Target, a DUF5615 domain-containing protein: MRFLVDECVGPSVVRWLRDNNHDASSAFEDCRGWEDERILEKACTEGRIVVTMDKDFGDMIFRMKLPHRGIILLRSAYCGPSDKISMMKKVLSLDESDLSGRFVVVTETAIRISGAITD

Starting design, a 67-residue minibinder: MLIVILNPSGFEYKFITTEPFKQALKDLKDWLSDFKDEKFDYIYIEFEDFDDLSESEIEKFYSLFLQ

Backbone model:
């Protein structure tokens, strides 16, 4: 699958995705200083799911209705690299249809998915 | 594993957890609080370990949906 990993997520998730045969682009490497809306636009153009810890991406999807190819929002009280990778493992165990074009919130204990029903 | 799907017209909200019942119930209750004013066309529930629940646990589970 194709991802754009937001700066706040950190390099360990980017590395883990790449080591597990995913096409992960790093906003830290390629998009330093970019506003979130521009990052979302790049991800949409490139067919990438955004991986972030910034809940402002939810506002962009639901209130502002900006186009996207999927958002994975990691929410954790304990945000070490191993915790983020554990959450990524859980969410990537789902079918692509649960992730592509969807807004997905992952915590240590649950996954919450919202999106339009596809035909 | 517990899956709950709430399906307003043309849109879907899905909750997934593999946590033990006590934690799953807590997380489900929190999630459902986001929808207290919404109407749904239907609710789908899949609960693989339902038969392992006590009568008290079953009552607590269904009470979340009696609003």
């Amino acid at each position: 699958m194709r991802f754009l990993v937001d700066e706040c997520v950190g390099p360990s998730v980017v590395r883990w995705l790449r080591d597990n045969n995913h096409d992960a682009s790093s906003a830290f490497e390629d998009c330093r200083g970019w506003e979130d809306e521009r990052i979302l636009e790049k991800a949409c153009t490139e067919g990438r799911i955004v991986v972030t810890m910034d809940k402002d991406f939810g506002d962009m999807i639901f209130r502002m209705k900006l186009p996207h190819r999927g958002i994975i929002l990691l929410r954790s009280a304990y945000c070490g690299p191993s915790d983020k990778i554990s959450m990524m493992k859980k969410v990537l165990s789902l079918d692509e249809s649960d992730l592509s074009g969807r807004f997905v919130v992952v915590t240590e204990t649950a996954i919450r998915i919202s999106g339009a029903i596809t035909d | 594993m517990l899956i709950v799907i709430l399906n307003p017209s043309g849109f879907e909200y899905k909750f997934i957890t593999t946590e033990p019942f006590k934690q799953a119930l807590k997380d489900l209750k929190d999630w459902l609080s986001d929808f207290k004013d919404e109407k749904f066309d239907y609710i789908y529930i899949e609960f693989e370990d339902f038969d392992d629940l006590s009568e008290s646990e079953i009552e607590k589970f269904y009470s979340l949906f009696l609003q």

The site centred on the target strand from Thr109 to Ala116. The binder's second strand ran alongside it, with backbone hydrogen bonds joining binder Gly10, Glu12, Lys14 and Ile16 to target Ile117, Gly115, Ile113 and Ile111, respectively. The binder's first helix met target Thr109 and Arg112.

Every structure and binding outcome here was computed, not measured. Each variant was made from, and compared with, the best design so far, called the template. Replacements always refer to the binder.

## Variant 1

Bearing p.Glu12Ile + p.Lys14Tyr, the binder was predicted to bind far less strongly. Binder Glu12 and Lys14 had formed salt bridges with target Arg102 and Asp98. Neither new side chain could supply the matching charge, a plausible cause, although no reliable pose emerged to check this.

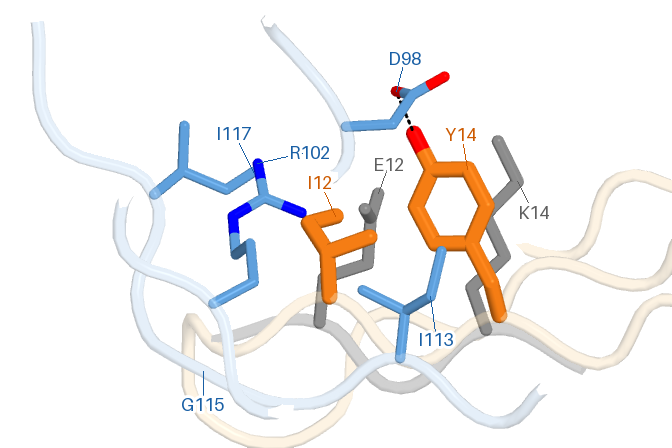
p.Lys14Tyr and p.Glu12Ile, with old side chains gray, new ones orange, and target Asp98, Arg102 and Ile113 among the residues in blue. The close-ups each come from a single predicted structure, whose polar contacts are dashed; the description keeps to bonds found in a majority of the models.

## Variant 2

Once p.Gly10Leu + p.Phe11Ser + p.Glu12Asp + p.Ile16Met was made, the modelled interaction was severely undermined. The binder could not be placed with confidence. Its Phe11 had covered target Ser114, Gly115 and Ala116, a stretch serine was probably too small to span, while the shorter aspartate may have fallen short of target Arg102.

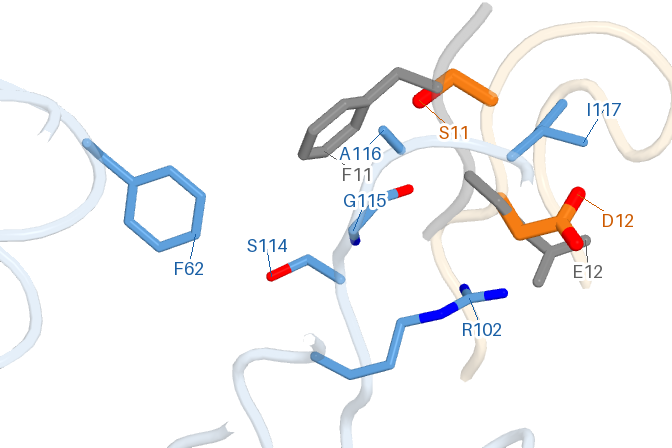
p.Glu12Asp and p.Phe11Ser, laid onto the template's pose, with target Arg102 and Ser114 to Ile117.

## Variant 3

The p.Phe11Tyr + p.Glu12Asp + p.Ile16Met change hurt predicted binding badly. Each replacement was conservative, yet together they left no credible complex. Binder Ile16 had rested against target Leu94, and flexible methionine may have supported the strand less well than branched isoleucine, but its effect was not isolated.

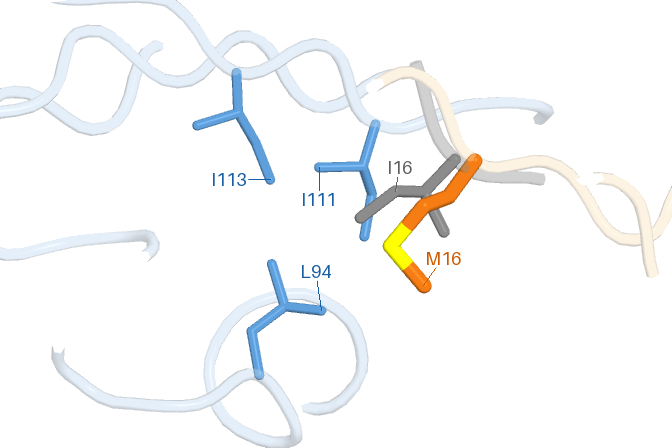
p.Ile16Met with target Leu94, Ile111 and Ile113.

## Variant 4

With p.Asn7Asp + p.Glu12Ala + p.Lys14Phe + p.Phe15Ile, the binder was expected to bind much more weakly. Its position on the target was uncertain. As in variant 1, the charges facing target Arg102 and Asp98 were removed, this time along with the ring that had touched target Ala110.

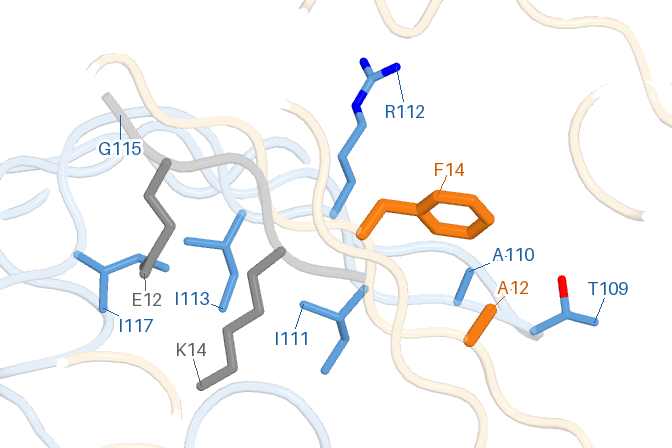
p.Lys14Phe and p.Glu12Ala with target Thr109 to Ile113, Gly115 and Ile117.

## Variant 5

Once p.Asn7Arg + p.Lys26His + p.Glu46Arg was made, the predicted interaction was strengthened. In the binder's first strand, Asn7 had only grazed target Ile117, whereas Arg7 packed against it, perhaps through its longer aliphatic stem. Binder positions 26 and 46 had no lasting target contact before or after, though they may have contributed. This variant became the template.

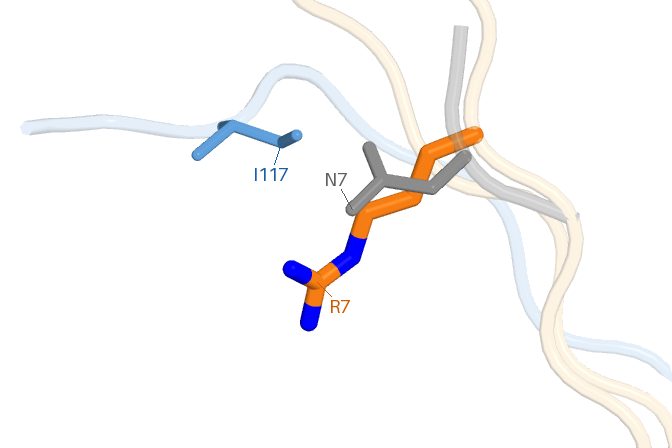
p.Asn7Arg with target Ile117.

## Variant 6

The p.Phe11Val + p.Lys14Arg + p.Phe15Tyr + p.Glu19Arg change sharply reduced predicted binding. No dependable pose remained, even though binder position 14 kept a positive charge for target Asp98. Shrinking the side chain over target Gly115 and Ala116, or reversing the charge beside target Thr109, could have been responsible.

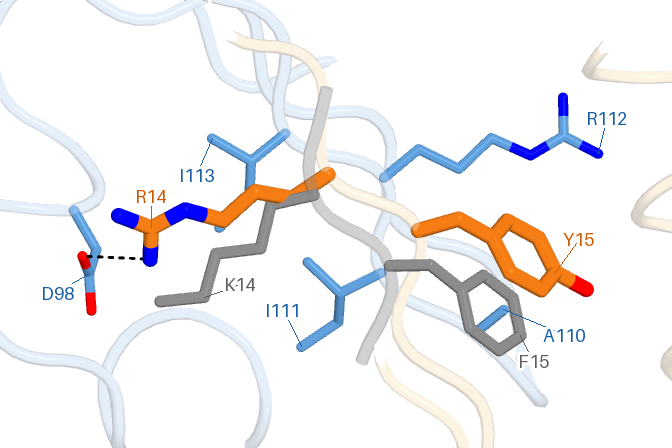
p.Lys14Arg and p.Phe15Tyr with target Asp98 and Ala110 to Ile113.

## Variant 7

Bearing p.Pro8Leu + p.Thr18Phe, the binder was predicted to bind more strongly. Neither position held a steady target contact before or after, and binder Phe11 lost its contact with target Ser114, so the contacts did not explain the gain. Removing proline may have regularised the binder's first strand. Both replacements were carried forward.

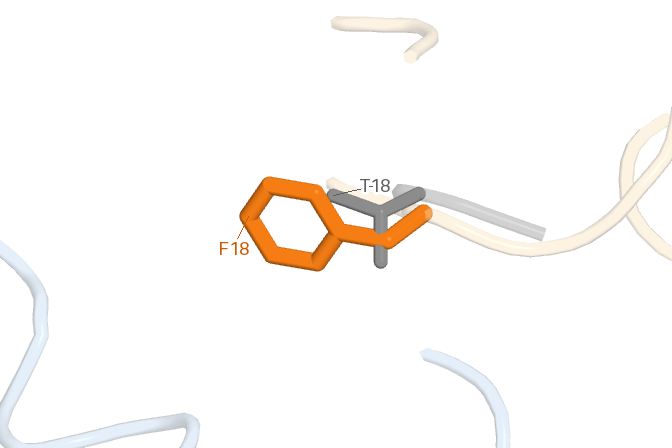
p.Thr18Phe, with no target residue near enough to draw.

## Variant 8

After p.Tyr13Gly + p.Trp31Gln, the computed interaction was greatly weakened. Binder Tyr13 had leaned on target Ser114 from the strand, and binder Trp31 on target Arg112 from the helix. Losing both rings, and adding a flexible glycine within the strand, may explain why no convincing pose was found.

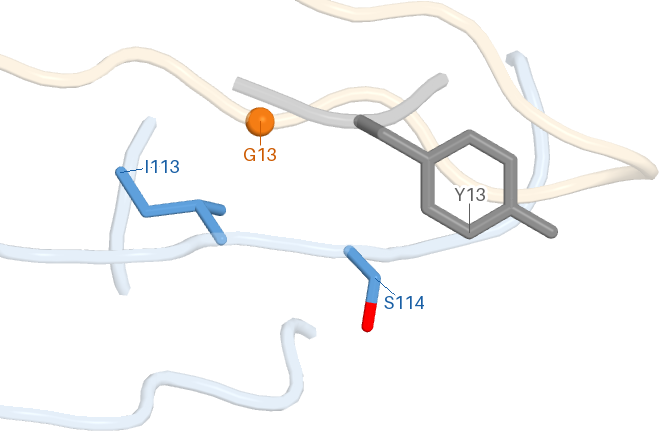
p.Tyr13Gly, laid onto the template's pose, with target Ile113 and Ser114.

## Variant 9

The p.Gly10Tyr + p.Lys14Gln + p.Gln23Ser + p.Trp31Tyr change hurt modelled binding severely. Binder Tyr10 and Tyr31 kept their predecessors' contacts, and Gln14 still paired with target Ile113 but made no salt bridge to target Asp98. In the binder's helix, Ser23 and Asp27 no longer held target Thr109, and Asp30 lost its salt bridge to target Arg112. New contacts from binder Phe18 to target Lys90, Thr109 and Ile111 apparently could not compensate.

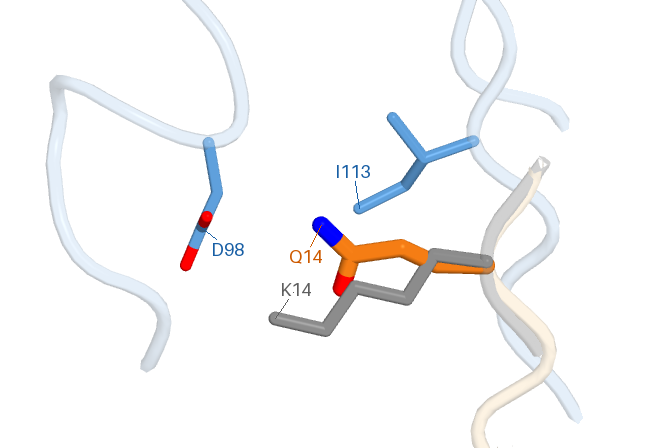
p.Lys14Gln with target Asp98 and Ile113.

## Variant 10

Carrying p.Gly10Tyr + p.Phe15Lys + p.Trp31Asp, the binder was predicted to bind far more weakly. Charged groups replaced the rings that had lain against target Ala110 and Arg112, and the pose became unreliable. Aspartate could in principle pair with arginine, but probably offered too little of tryptophan's packing surface.

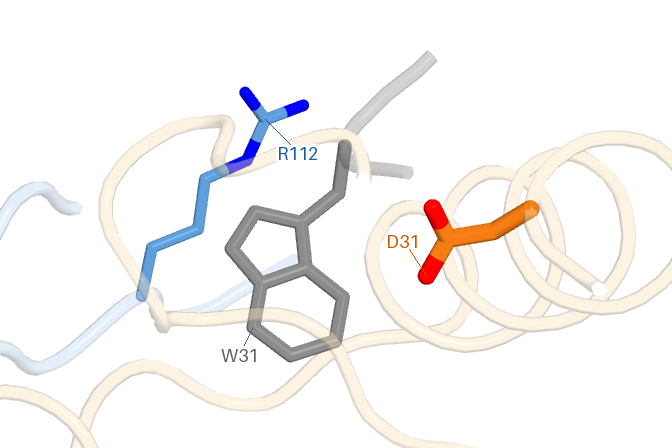
p.Trp31Asp, laid onto the template's pose, with target Arg112.

## Variant 11

Once p.Phe11Ser + p.Trp31Ile was made, the predicted interaction was heavily undermined. The binder gave up one ring over target Gly115 and Ala116 and another against target Arg112. Lost packing was a likely reason, but the complex was too uncertain to show new contacts.

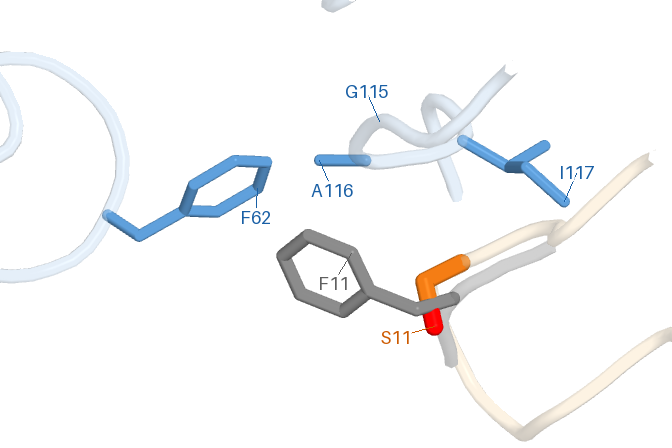
p.Phe11Ser with target Phe62 and Gly115 to Ile117.

## Variant 12

The p.Asp51Pro + p.Ser56Lys change was about neutral for predicted binding. These positions, in a binder loop and the second helix, did not steadily engage the target with either old or new side chains. The template was kept.

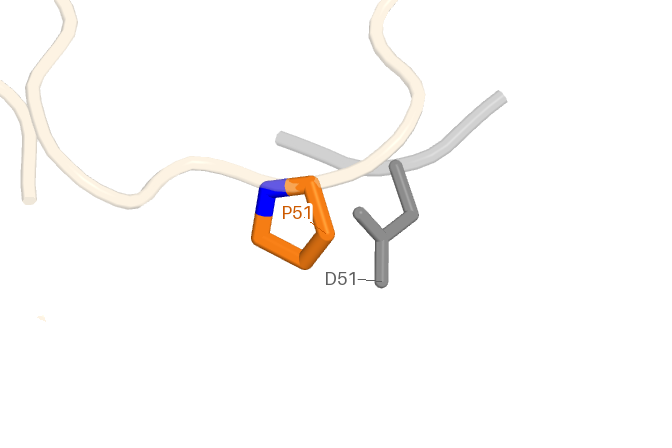
p.Asp51Pro, with the template laid onto the new pose and no target residue close enough to draw.

## Variant 13

Bearing p.Phe11Glu + p.Glu19Gln, the binder was computed to bind much less strongly. Binder Glu11 touched target Ala116 and hydrogen-bonded to its backbone, but no longer covered target Gly115. Binder Gln19 met target Thr109 as Glu19 had. This suggested that a hydrogen bond was a poor trade for nonpolar packing at position 11, though the charge lost at 19 may also have mattered.

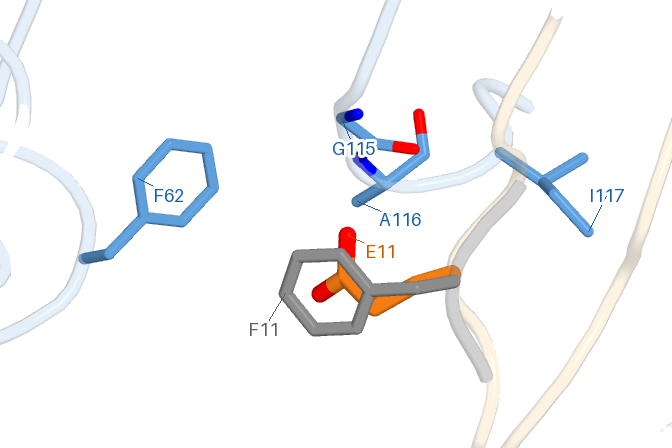
p.Phe11Glu with target Phe62 and Gly115 to Ile117.

## Variant 14

Once p.Ile5Thr + p.Phe11Met + p.Ser33Lys + p.Phe50Met was made, the modelled interaction was strengthened. Binder Met11 preserved the packing against target Gly115 and Ala116, so a ring seemed unnecessary there. The other three positions stayed out of regular contact. Elsewhere, binder Phe18 settled against target Lys90, while binder Thr17 left target Ala110. No single replacement could be credited, and all four entered the template.

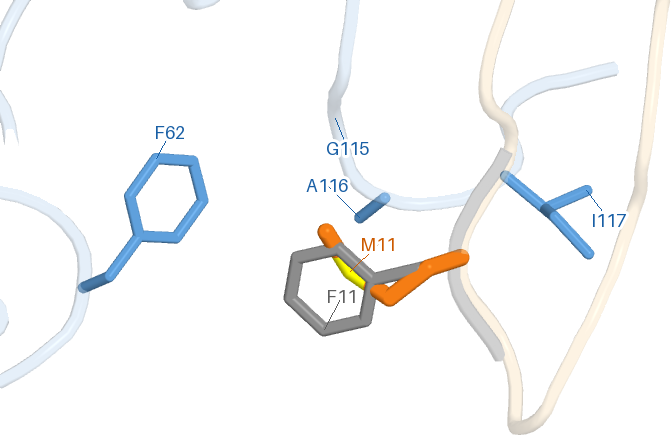
p.Phe11Met with target Phe62 and Gly115 to Ile117.

## Variant 15

The p.Glu12Gln + p.Phe18Val change hurt predicted binding. In this template, binder Glu12 held only its backbone hydrogen bond to target Gly115, which Gln12 retained. Binder Val18 lost the packing on target Lys90 and merely brushed target Thr109, while binder Thr17 regained target Ala110. The smaller side chain at 18 or the missing charge at 12 could account for the decline.

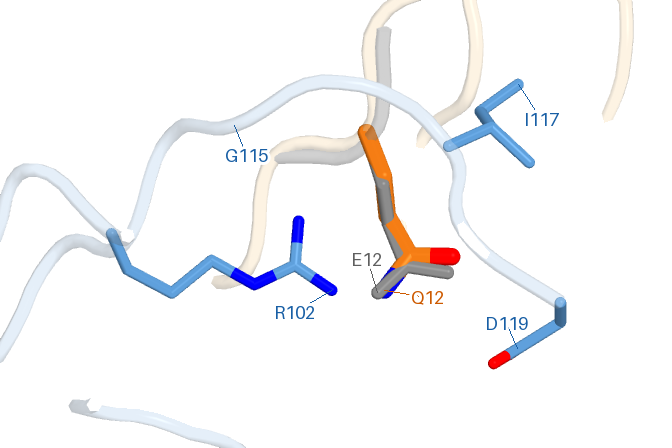
p.Glu12Gln with target Arg102, Gly115, Ile117 and Asp119.

## Variant 16

With p.Glu12Val + p.Phe18Arg + p.Glu19Arg, the binder was expected to bind far less strongly. Binder Val12 and Arg19 kept the earlier contacts, but Arg18 left target Lys90, possibly through charge repulsion, and scarcely reached target Ser93. Binder Gln23 and Asp27 lost target Thr109, and binder Asp30 lost target Arg112. A new contact between binder Met11 and target Phe62 evidently did not offset this.

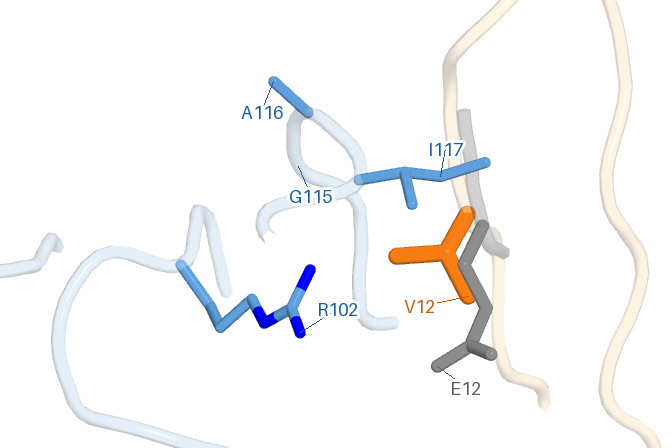
p.Glu12Val with target Arg102 and Gly115 to Ile117.

## Variant 17

After p.Met11Gln + p.Glu12Arg + p.Phe18His + p.Glu19Asp, the predicted interaction was drastically weakened. No trustworthy pose was obtained. The side chains that had packed on target Gly115, Ala116 and Lys90 became more polar, and binder Arg12 may have been repelled by target Arg102.

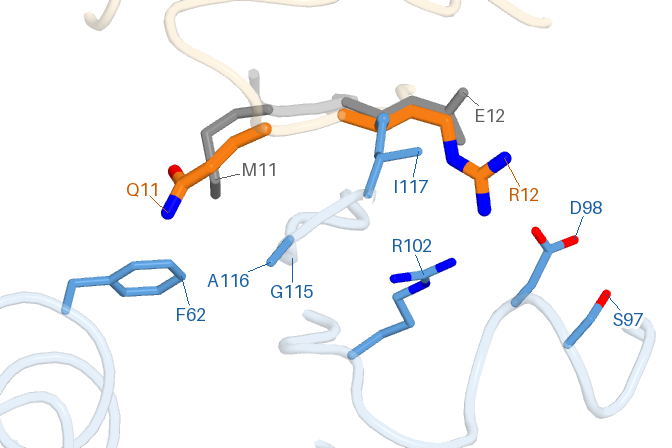
p.Glu12Arg and p.Met11Gln with target Phe62, Asp98, Arg102 and Gly115 to Ile117.

## Variant 18

The p.His26Phe + p.Tyr62Lys change made little difference to computed binding. Both positions lay in binder helices and lacked persistent target contacts before and after, which probably explained their tolerance of such different chemistry. Neither replacement was adopted.

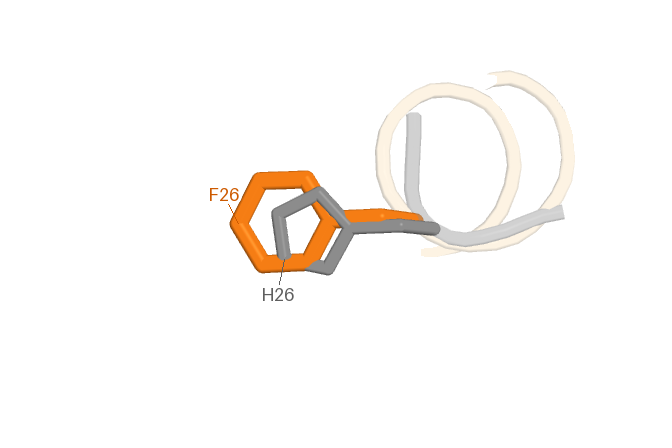
p.His26Phe, with no target residue within drawing range.

## Variant 19

Bearing p.Tyr44Lys + p.Asp51Pro, the binder was predicted to bind with essentially unchanged strength. Neither position, in the binder's third strand and a loop, had a stable target contact in either design. Binder Thr17 regained its packing on target Ala110 without evident benefit, and the template stood.

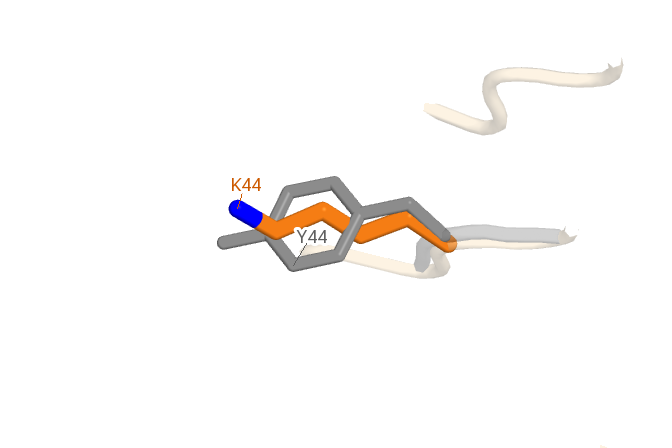
p.Tyr44Lys, with no target residue near enough to show.

## Final design

The best design was variant 14, predicted to bind far better than the start and with a confidently modelled interface. It accumulated p.Ile5Thr + p.Asn7Arg + p.Pro8Leu + p.Phe11Met + p.Thr18Phe + p.Lys26His + p.Ser33Lys + p.Glu46Arg + p.Phe50Met from variants 5, 7 and 14.

Final sequence: MLIVTLRLSGMEYKFITFEPFKQALHDLKDWLKDFKDEKFDYIYIRFEDMDDLSESEIEKFYSLFLQ

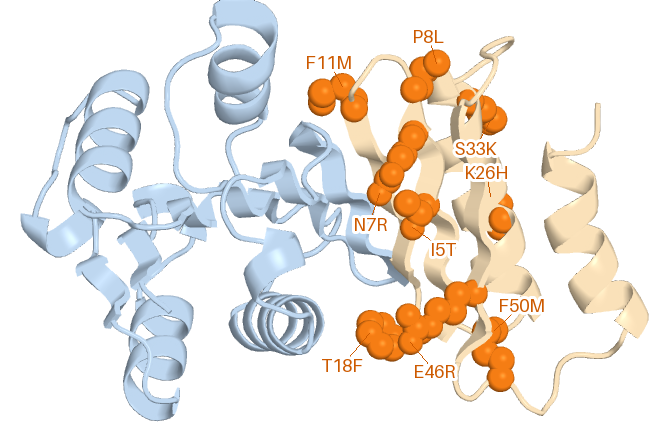
The whole final complex, with the target pale blue, the binder pale orange, and side chains that differ from the start as orange spheres.

## What the target wanted

The predictions favored a binder strand paired with target Ile111 to Ile117 through the backbones of binder positions 10, 12, 14 and 16. Along it, they favored Lys14 for target Asp98, Ile16 for target Leu94, and aromatic residues at 13 and 15 for target Ser114 and Ala110. Every variant replacing binder Glu12 fared worse, although its salt bridge to target Arg102 was absent from the final model. Position 11 did best with a sizeable nonpolar side chain, methionine or phenylalanine.

At the ends of this strand pair, the favored design set binder Arg7 against target Ile117 and binder Phe18 against target Lys90. Binder Thr17, Glu19, Gln23 and Asp27 gathered around target Thr109, while binder Asp30 and Trp31 gave target Arg112 an opposite charge and a broad ring.

The predictions disfavored combinations that removed the charges at binder positions 12 and 14, made 11 or 18 small or polar, or replaced Trp31. Even conservative replacements along the paired strand fared badly in variant 3, and the gains came mostly with changes at the rim of the interface or away from it. Because every variant combined replacements, these preferences for individual positions remained inferences.